# Side-chain replacements in a minibinder for a TetR family regulator

We start with a 63-residue helical minibinder that the prediction cannot place on its target with any confidence. That target is a bacterial transcription regulator of the TetR family, or possibly one domain of it.

Target: MSEKKREIISAAAELIHTKGYEATKLSDIMQASDIGKGQFYHYFSSKRELGLTIVDYYAEMWDRELIQGVFHSSFSAEKKMENMLEWAVNYHVSTQALSGCPFGNLAIEMSEHDEEFRLKINNLIDQWINHLADVMKDLRGEDQALQHARVVVAQIEGGILLMKNYQDISILKDIIAMIRLNYLDKGE

Starting binder: MTLREFMLSLNKERRGEENVPAFSKYLDFVERSGYSLKDYVYHDFFFLIKGSENRKKVKKFLS

Modelled complex:
């Protein structure tokens, strides 16, 4: 991928993450990337193609950091669970926590209205849930492992939504602490 | 200056000194998962960092 194309994708992703997909105009992207209309259309046929490319870029990042880095590691199930929770907290605290989850934001905005966005986002979420379900089998046995994985993913995404809504990182940390207590600790 | 030192310095400028320990732990996580910091910066950090000036700094350091 050319360096200019990566710059356009990065600038657009920042805008979409903070303003939303529909509210981000093509002119905003061109200004942020310091390009003209001709340069934009050299790389992308539309804002929509760029938006779908951004989803793919986030999916590839999550594959490297979460799927490969945590779930496909040689660590124990307990350590995989701990590393996933650590990833969720550290990713959001260290990068731009108060803008929320880029996939969660796009899911809320786009999934009712655009099937291709919906399917791409669903594929990523399914990969997370299914890999976590394998960890849950080792932690709690096969019974309801998929359901537990869905609950945990929903709790993390719900926690990120609340963190964004309240502009308060401690909300996500509190929710992660409760997940840890439920699945890793015996405290009551 | 090492790549790690550069990233911590840039994080300090963006988010303040109090955030540096959390970012340092995140970089430790990245390396612990077998993902080199150079590849992380090229593929992930460049995409995640906000502001065109910060992206220019990253490009300049990697060049």
């Amino acid at each position: 991928m050319s360096e200019k194309k990566r710059e356009i994708i990065s600038a657009a992703a920042e805008l979409i993450h903070t303003k939303g997909y529909e509210a981000t105009k093509l002119s905003d992207i061109m200004q942020a990337s310091d390009i003209g209309k001709g340069q934009f259309y050299h790389y992308f046929s539309s804002k929509r193609e760029l938006g779908l490319t951004i989803v793919d870029y986030y999916a590839e990042m999550w594959d490297r950091e979460l799927i490969q880095g945590v779930f496909h590691s040689s660590f124990s199930a307990e350590k995989k669970m701990e590393n996933m929770l650590e990833w969720a907290v550290n990713y959001h605290v260290s990068t731009q926590a108060l803008s929320g989850c880029p996939f969660g934001n796009l899911a809320i905005e786009m999934s009712e209205h655009d099937e291709e966005f919906r399917l791409k986002i669903n594929n990523l979420i399914d990969q997370w849930i299914n890999h976590l379900a394998d960890v849950m089998k080792d932690l709690r046995g096969e019974d309801q492992a998929l359901q537990h994985a869905r609950v945990v993913v929903a709790q993390i995404e719900g926690g990120i939504l609340l963190m964004k809504n309240y502009q308060d990182i401690s909300i996500l940390k509190d929710i992660i602490a409760m997940i840890r207590l439920n699945y890793l600790d015996k405290g009551e | 200056m090492t790549l790690r030192e550069f990233m911590l310095s840039l994080n300090k400028e963006r988010r303040g000194e109090e955030n540096v320990p959390a970012f340092s732990k995140y970089l430790d996580f990245v390396e612990r998962s077998g993902y080199s910091l150079k590849d992380y910066v090229y593929h992930d950090f460049f995409f995640l960092i906000k502001g065109s000036e910060n992206r220019k700094k990253v490009k300049k350091f990697l060049s």

Every structure and outcome here is computed, and none has been checked by experiment. Each candidate carries one replacement in the binder and is compared with the parent, the best design so far.

## 1. H43→S

H43→S, in helix 3, gives a predicted loss. Neither version settles into a reliable pose, so contacts cannot tell us why. We keep the starting design.

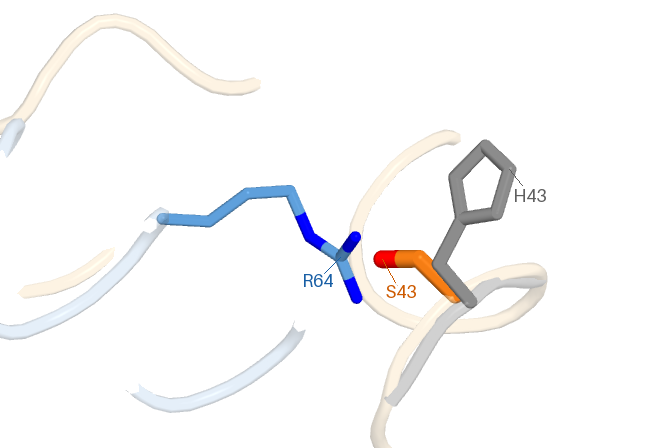
H43→S near target R64, with the old side chain in gray, the new one in orange and target residues in blue. Dashes in these pictures mark polar contacts in a single prediction; the text goes by what most predictions agree on, which may be fewer bonds.

## 2. K59→I

K59→I, in helix 4, comes out ahead in the prediction. The binder now has a defined pose, with isoleucine resting against target E3. Lysine might seem the natural partner for a glutamate, so this contact alone does not explain the gain. This candidate becomes the parent.

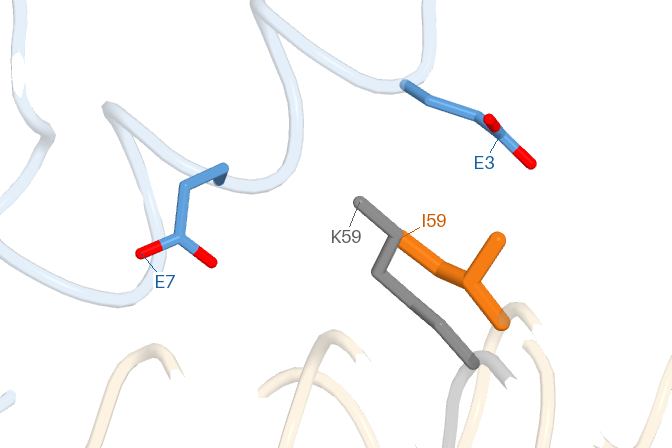
K59→I with target E3 and E7.

## 3. F47→P

With F47→P in helix 3, predicted affinity decreases sharply. The phenylalanine lies against target I9, S10, A13, Y57, Y58 and M61, a largely hydrophobic patch. With proline, the pose becomes uncertain. It probably both empties the patch and disturbs the helix.

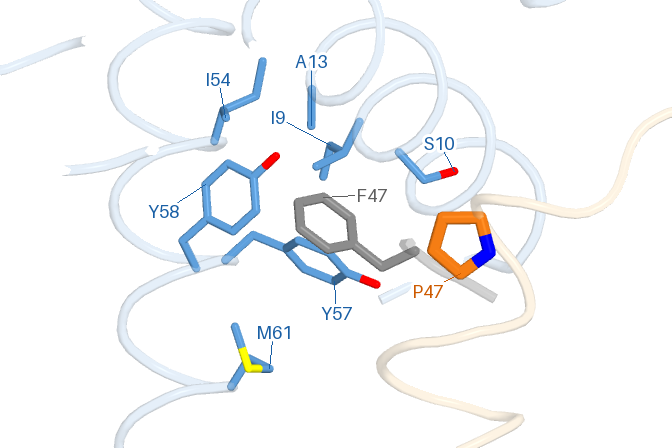
F47→P with target I9, S10, A13, I54, Y57, Y58 and M61.

## 4. F46→W

Next door, F46→W brings a large predicted loss. Phenylalanine leans on target R6 and E7, whereas tryptophan leaves the binder without a dependable placement. The larger ring may not fit there.

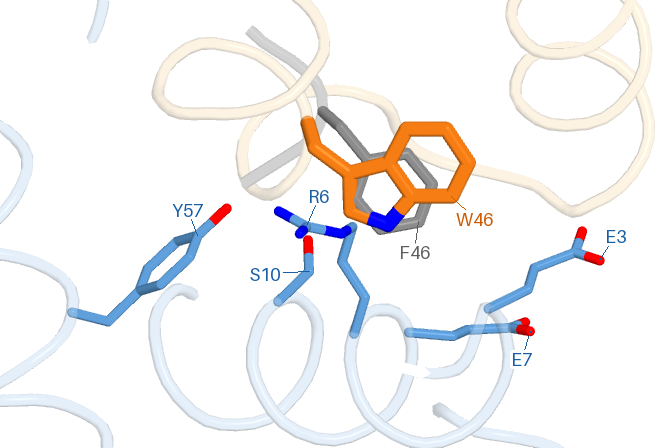
F46→W with target E3, R6, E7, S10 and Y57.

## 5. F29→H

F29→H, in helix 2, comes out behind in the prediction. Phenylalanine touches target V70 and W87. Histidine keeps W87 and hydrogen-bonds to the backbone of target E65, but gives up V70. Although new hydrogen bonds also form elsewhere, they apparently do not repay the lost nonpolar packing.

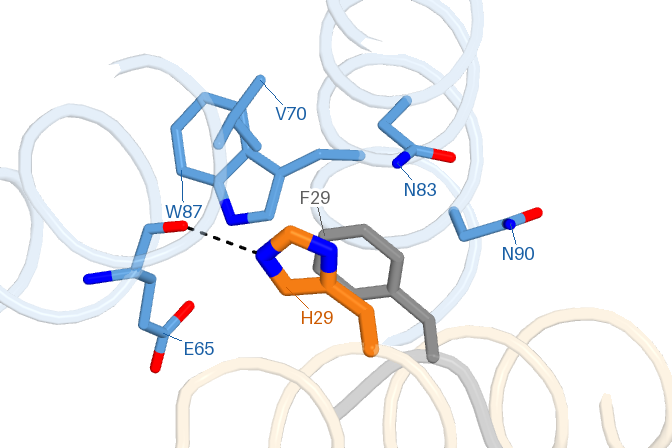
F29→H with target E65, V70, N83, W87 and N90.

## 6. S33→A

S33→A, also in helix 2, leaves predicted affinity essentially unchanged. Both small side chains sit against target G69, which suggests the hydroxyl is dispensable. The parent keeps its serine.

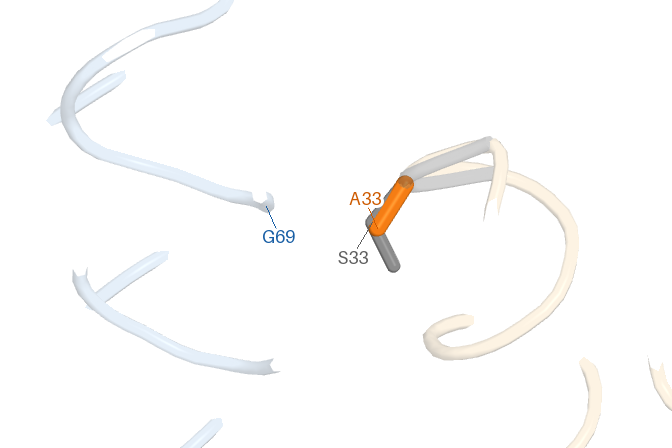
S33→A with target G69.

## 7. D44→N

For D44→N, in helix 3, the predicted loss is large. Aspartate touches target M61 and forms a salt bridge with target R64, despite the like charge of target E65 nearby. Asparagine has a similar shape but no charge, and the pose becomes unreliable. The salt bridge seems to outweigh any repulsion.

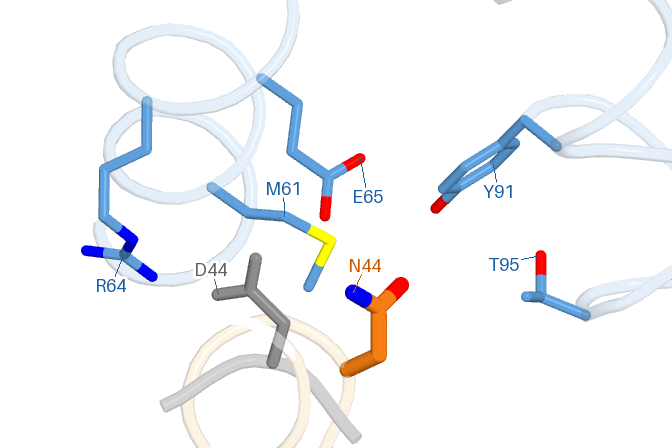
D44→N laid onto the parent's pose, with target M61, R64, E65, Y91 and T95.

## 8. Y26→E

Y26→E, in helix 2, falls far behind in the prediction. Tyrosine hydrogen-bonds to target E65 and lies against target N90 and Y91. With glutamate, no clear pose emerges, plausibly because the ring is gone and a negative charge now faces E65.

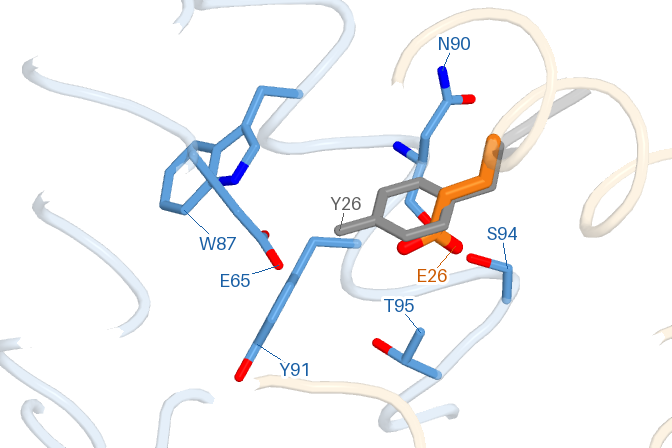
Y26→E laid onto the parent's pose, with target E65, W87, N90, Y91, S94 and T95.

## 9. I59→S

Back in helix 4, I59→S comes out about level in the prediction. A hydrogen bond to target E3 takes the place of packing against it. Since serine serves as well, the earlier gain may owe more to removing lysine than to adding a hydrophobic group. Isoleucine stays.

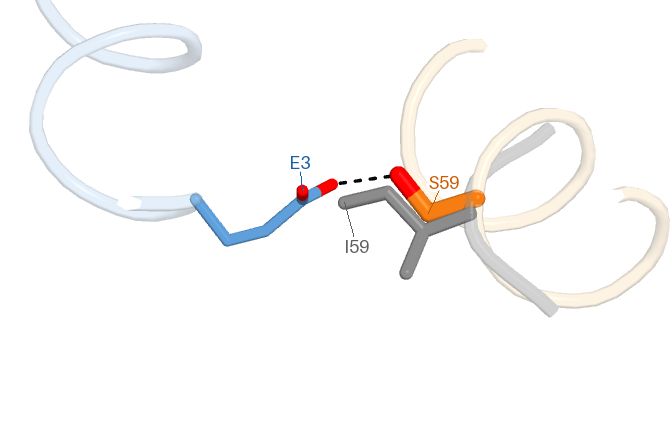
I59→S with target E3.

## 10. R15→Y

With R15→Y in helix 1, predicted affinity increases. Arginine only grazes target S94, while tyrosine rests on target T95 and Q96, where a helix runs into a loop. Binder N11, A22 and R32 also pick up contacts. The flat ring probably offers this edge a better packing surface, and we carry it forward.

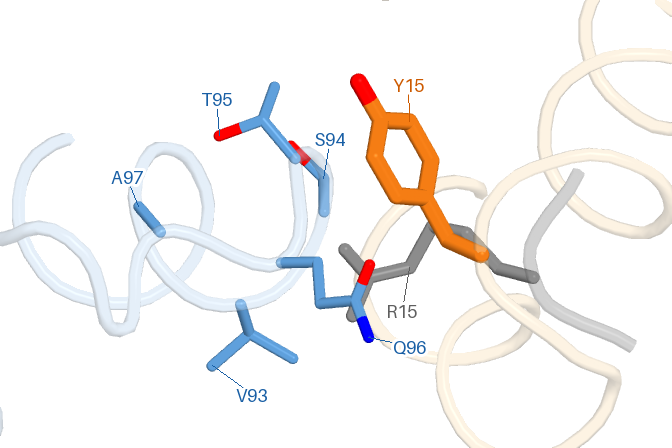
R15→Y with target V93, S94, T95, Q96 and A97.

## 11. F47→P

On the new parent, F47→P again gives a large predicted loss. The ring's packing against target I9, S10, A13, Y57 and Y58 gives way to an uncertain pose. Tyrosine in helix 1 does not make up for proline in helix 3.

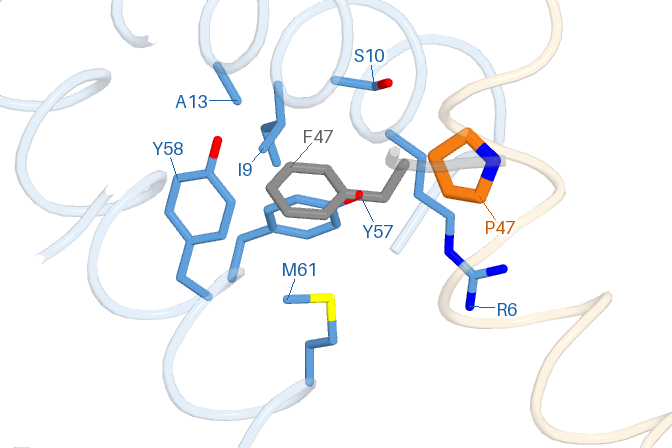
F47→P with target R6, I9, S10, A13, Y57, Y58 and M61.

## 12. H43→S

H43→S, repeated on this parent, comes out far behind in the prediction. Histidine lies against target R64, while serine makes no lasting contact and is probably too short to reach. Binder R32, Y35 and R55 lose contacts too, suggesting a wider shift.

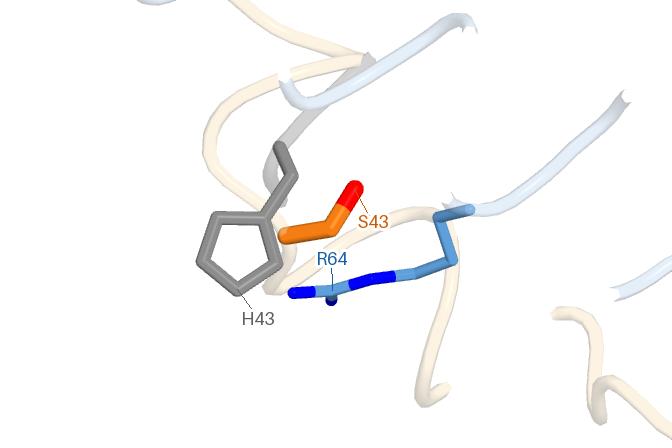
H43→S with target R64.

## 13. Y40→F

Y40→F, in helix 3, yields a predicted gain. Either ring merely brushes target E65, so the local contacts do not explain it. Elsewhere, binder N19 gains a hydrogen bond to the backbone of target S94, binder K25 meets target N90, and binder Y26 adds packing on E65, while binder Y15 leaves target T95. Helix 2 may be better seated. This is our new parent.

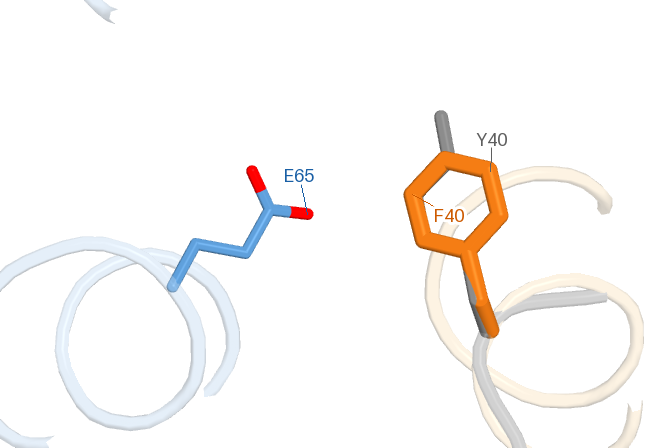
Y40→F with target E65.

## 14. F46→L

Predicted affinity decreases steeply with F46→L in helix 3. Leucine holds on to target R6 but loses target E7. With tryptophan also faring poorly, this site seems to favor the particular size and flat shape of phenylalanine.

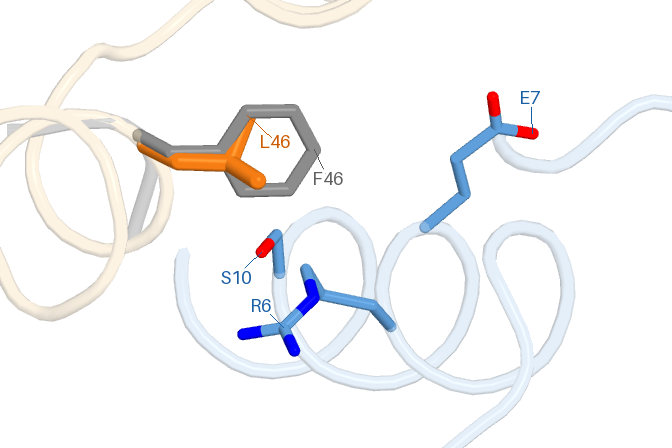
F46→L with target R6, E7 and S10.

## 15. F47→H

F47→H produces a large predicted loss. Histidine keeps target I9 and Y57 and hydrogen-bonds to target S10, but loses target A13, Y58 and M61. A smaller, polar ring appears to be a poor match for this hydrophobic patch.

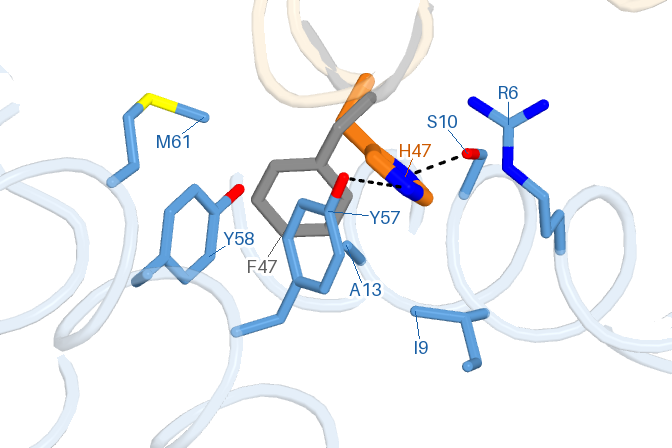
F47→H with target R6, I9, S10, A13, Y57, Y58 and M61.

## 16. F47→I

F47→I comes out behind in the prediction, though by less than histidine. Of the phenylalanine's partners, isoleucine reaches only target A13 and Y57. Nonpolar character seems to help, but covering the patch probably takes the broad ring.

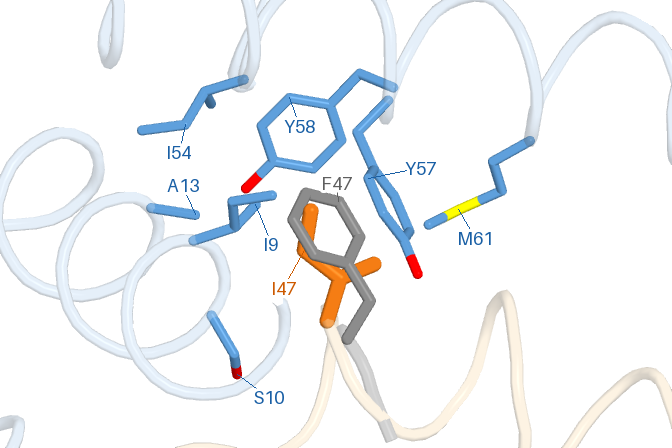
F47→I with target I9, S10, A13, I54, Y57, Y58 and M61.

## 17. R55→M

With R55→M, in helix 4, we see a large predicted loss. Arginine lies along target E7, S10 and A11 and forms salt bridges with target E7 and E14. Methionine retains packing on E7 and S10 but cannot pair charges, which is the likely cost. Binder R14 forms a salt bridge with E14 instead, without rescuing the candidate.

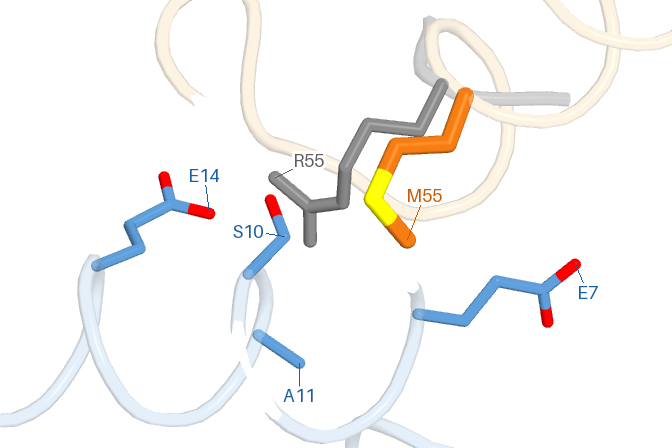
R55→M with target E7, S10, A11 and E14.

## What this target wants from a binder

The best design overall is candidate 13, carrying K59→I + R15→Y + Y40→F. It comes out far ahead of the start in the prediction, with a confidently modelled interface.

Final binder: MTLREFMLSLNKERYGEENVPAFSKYLDFVERSGYSLKDFVYHDFFFLIKGSENRKKVIKFLS

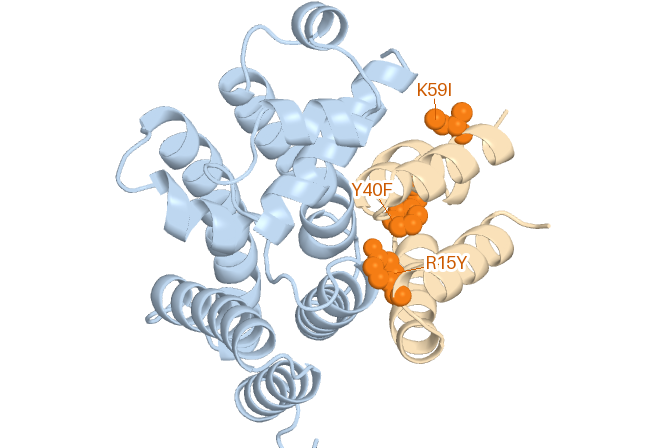
The final complex, with the target in pale blue, the binder in pale orange and side chains that differ from the start as orange spheres.

The predictions favor aromatic packing flanked by matched charges. In binder helix 3, F47 covers the hydrophobic patch around target I9, A13, Y57, Y58 and M61, while F46 spans target R6 and E7. Phenylalanine is preferred at both over every alternative tried. In helix 2, the predictions favor F29 against target V70 and W87, and Y26 for its ring and its hydrogen bond to target E65.

Target R64 is best served by the acidic binder D44, with H43 alongside, and target E7 and E14 by the basic binder R55. Toward the edges, tyrosine is favored at binder position 15, where it ends up against target A97, and phenylalanine at 40. Position 33 accepts serine or alanine, and 59 does better with isoleucine or serine than with lysine.

The predictions argue against proline at 47, resizing F46, shortening H43, putting polar or charged groups in place of the main aromatic rings, and neutralizing D44 or R55, even when a new hydrogen bond appears in return.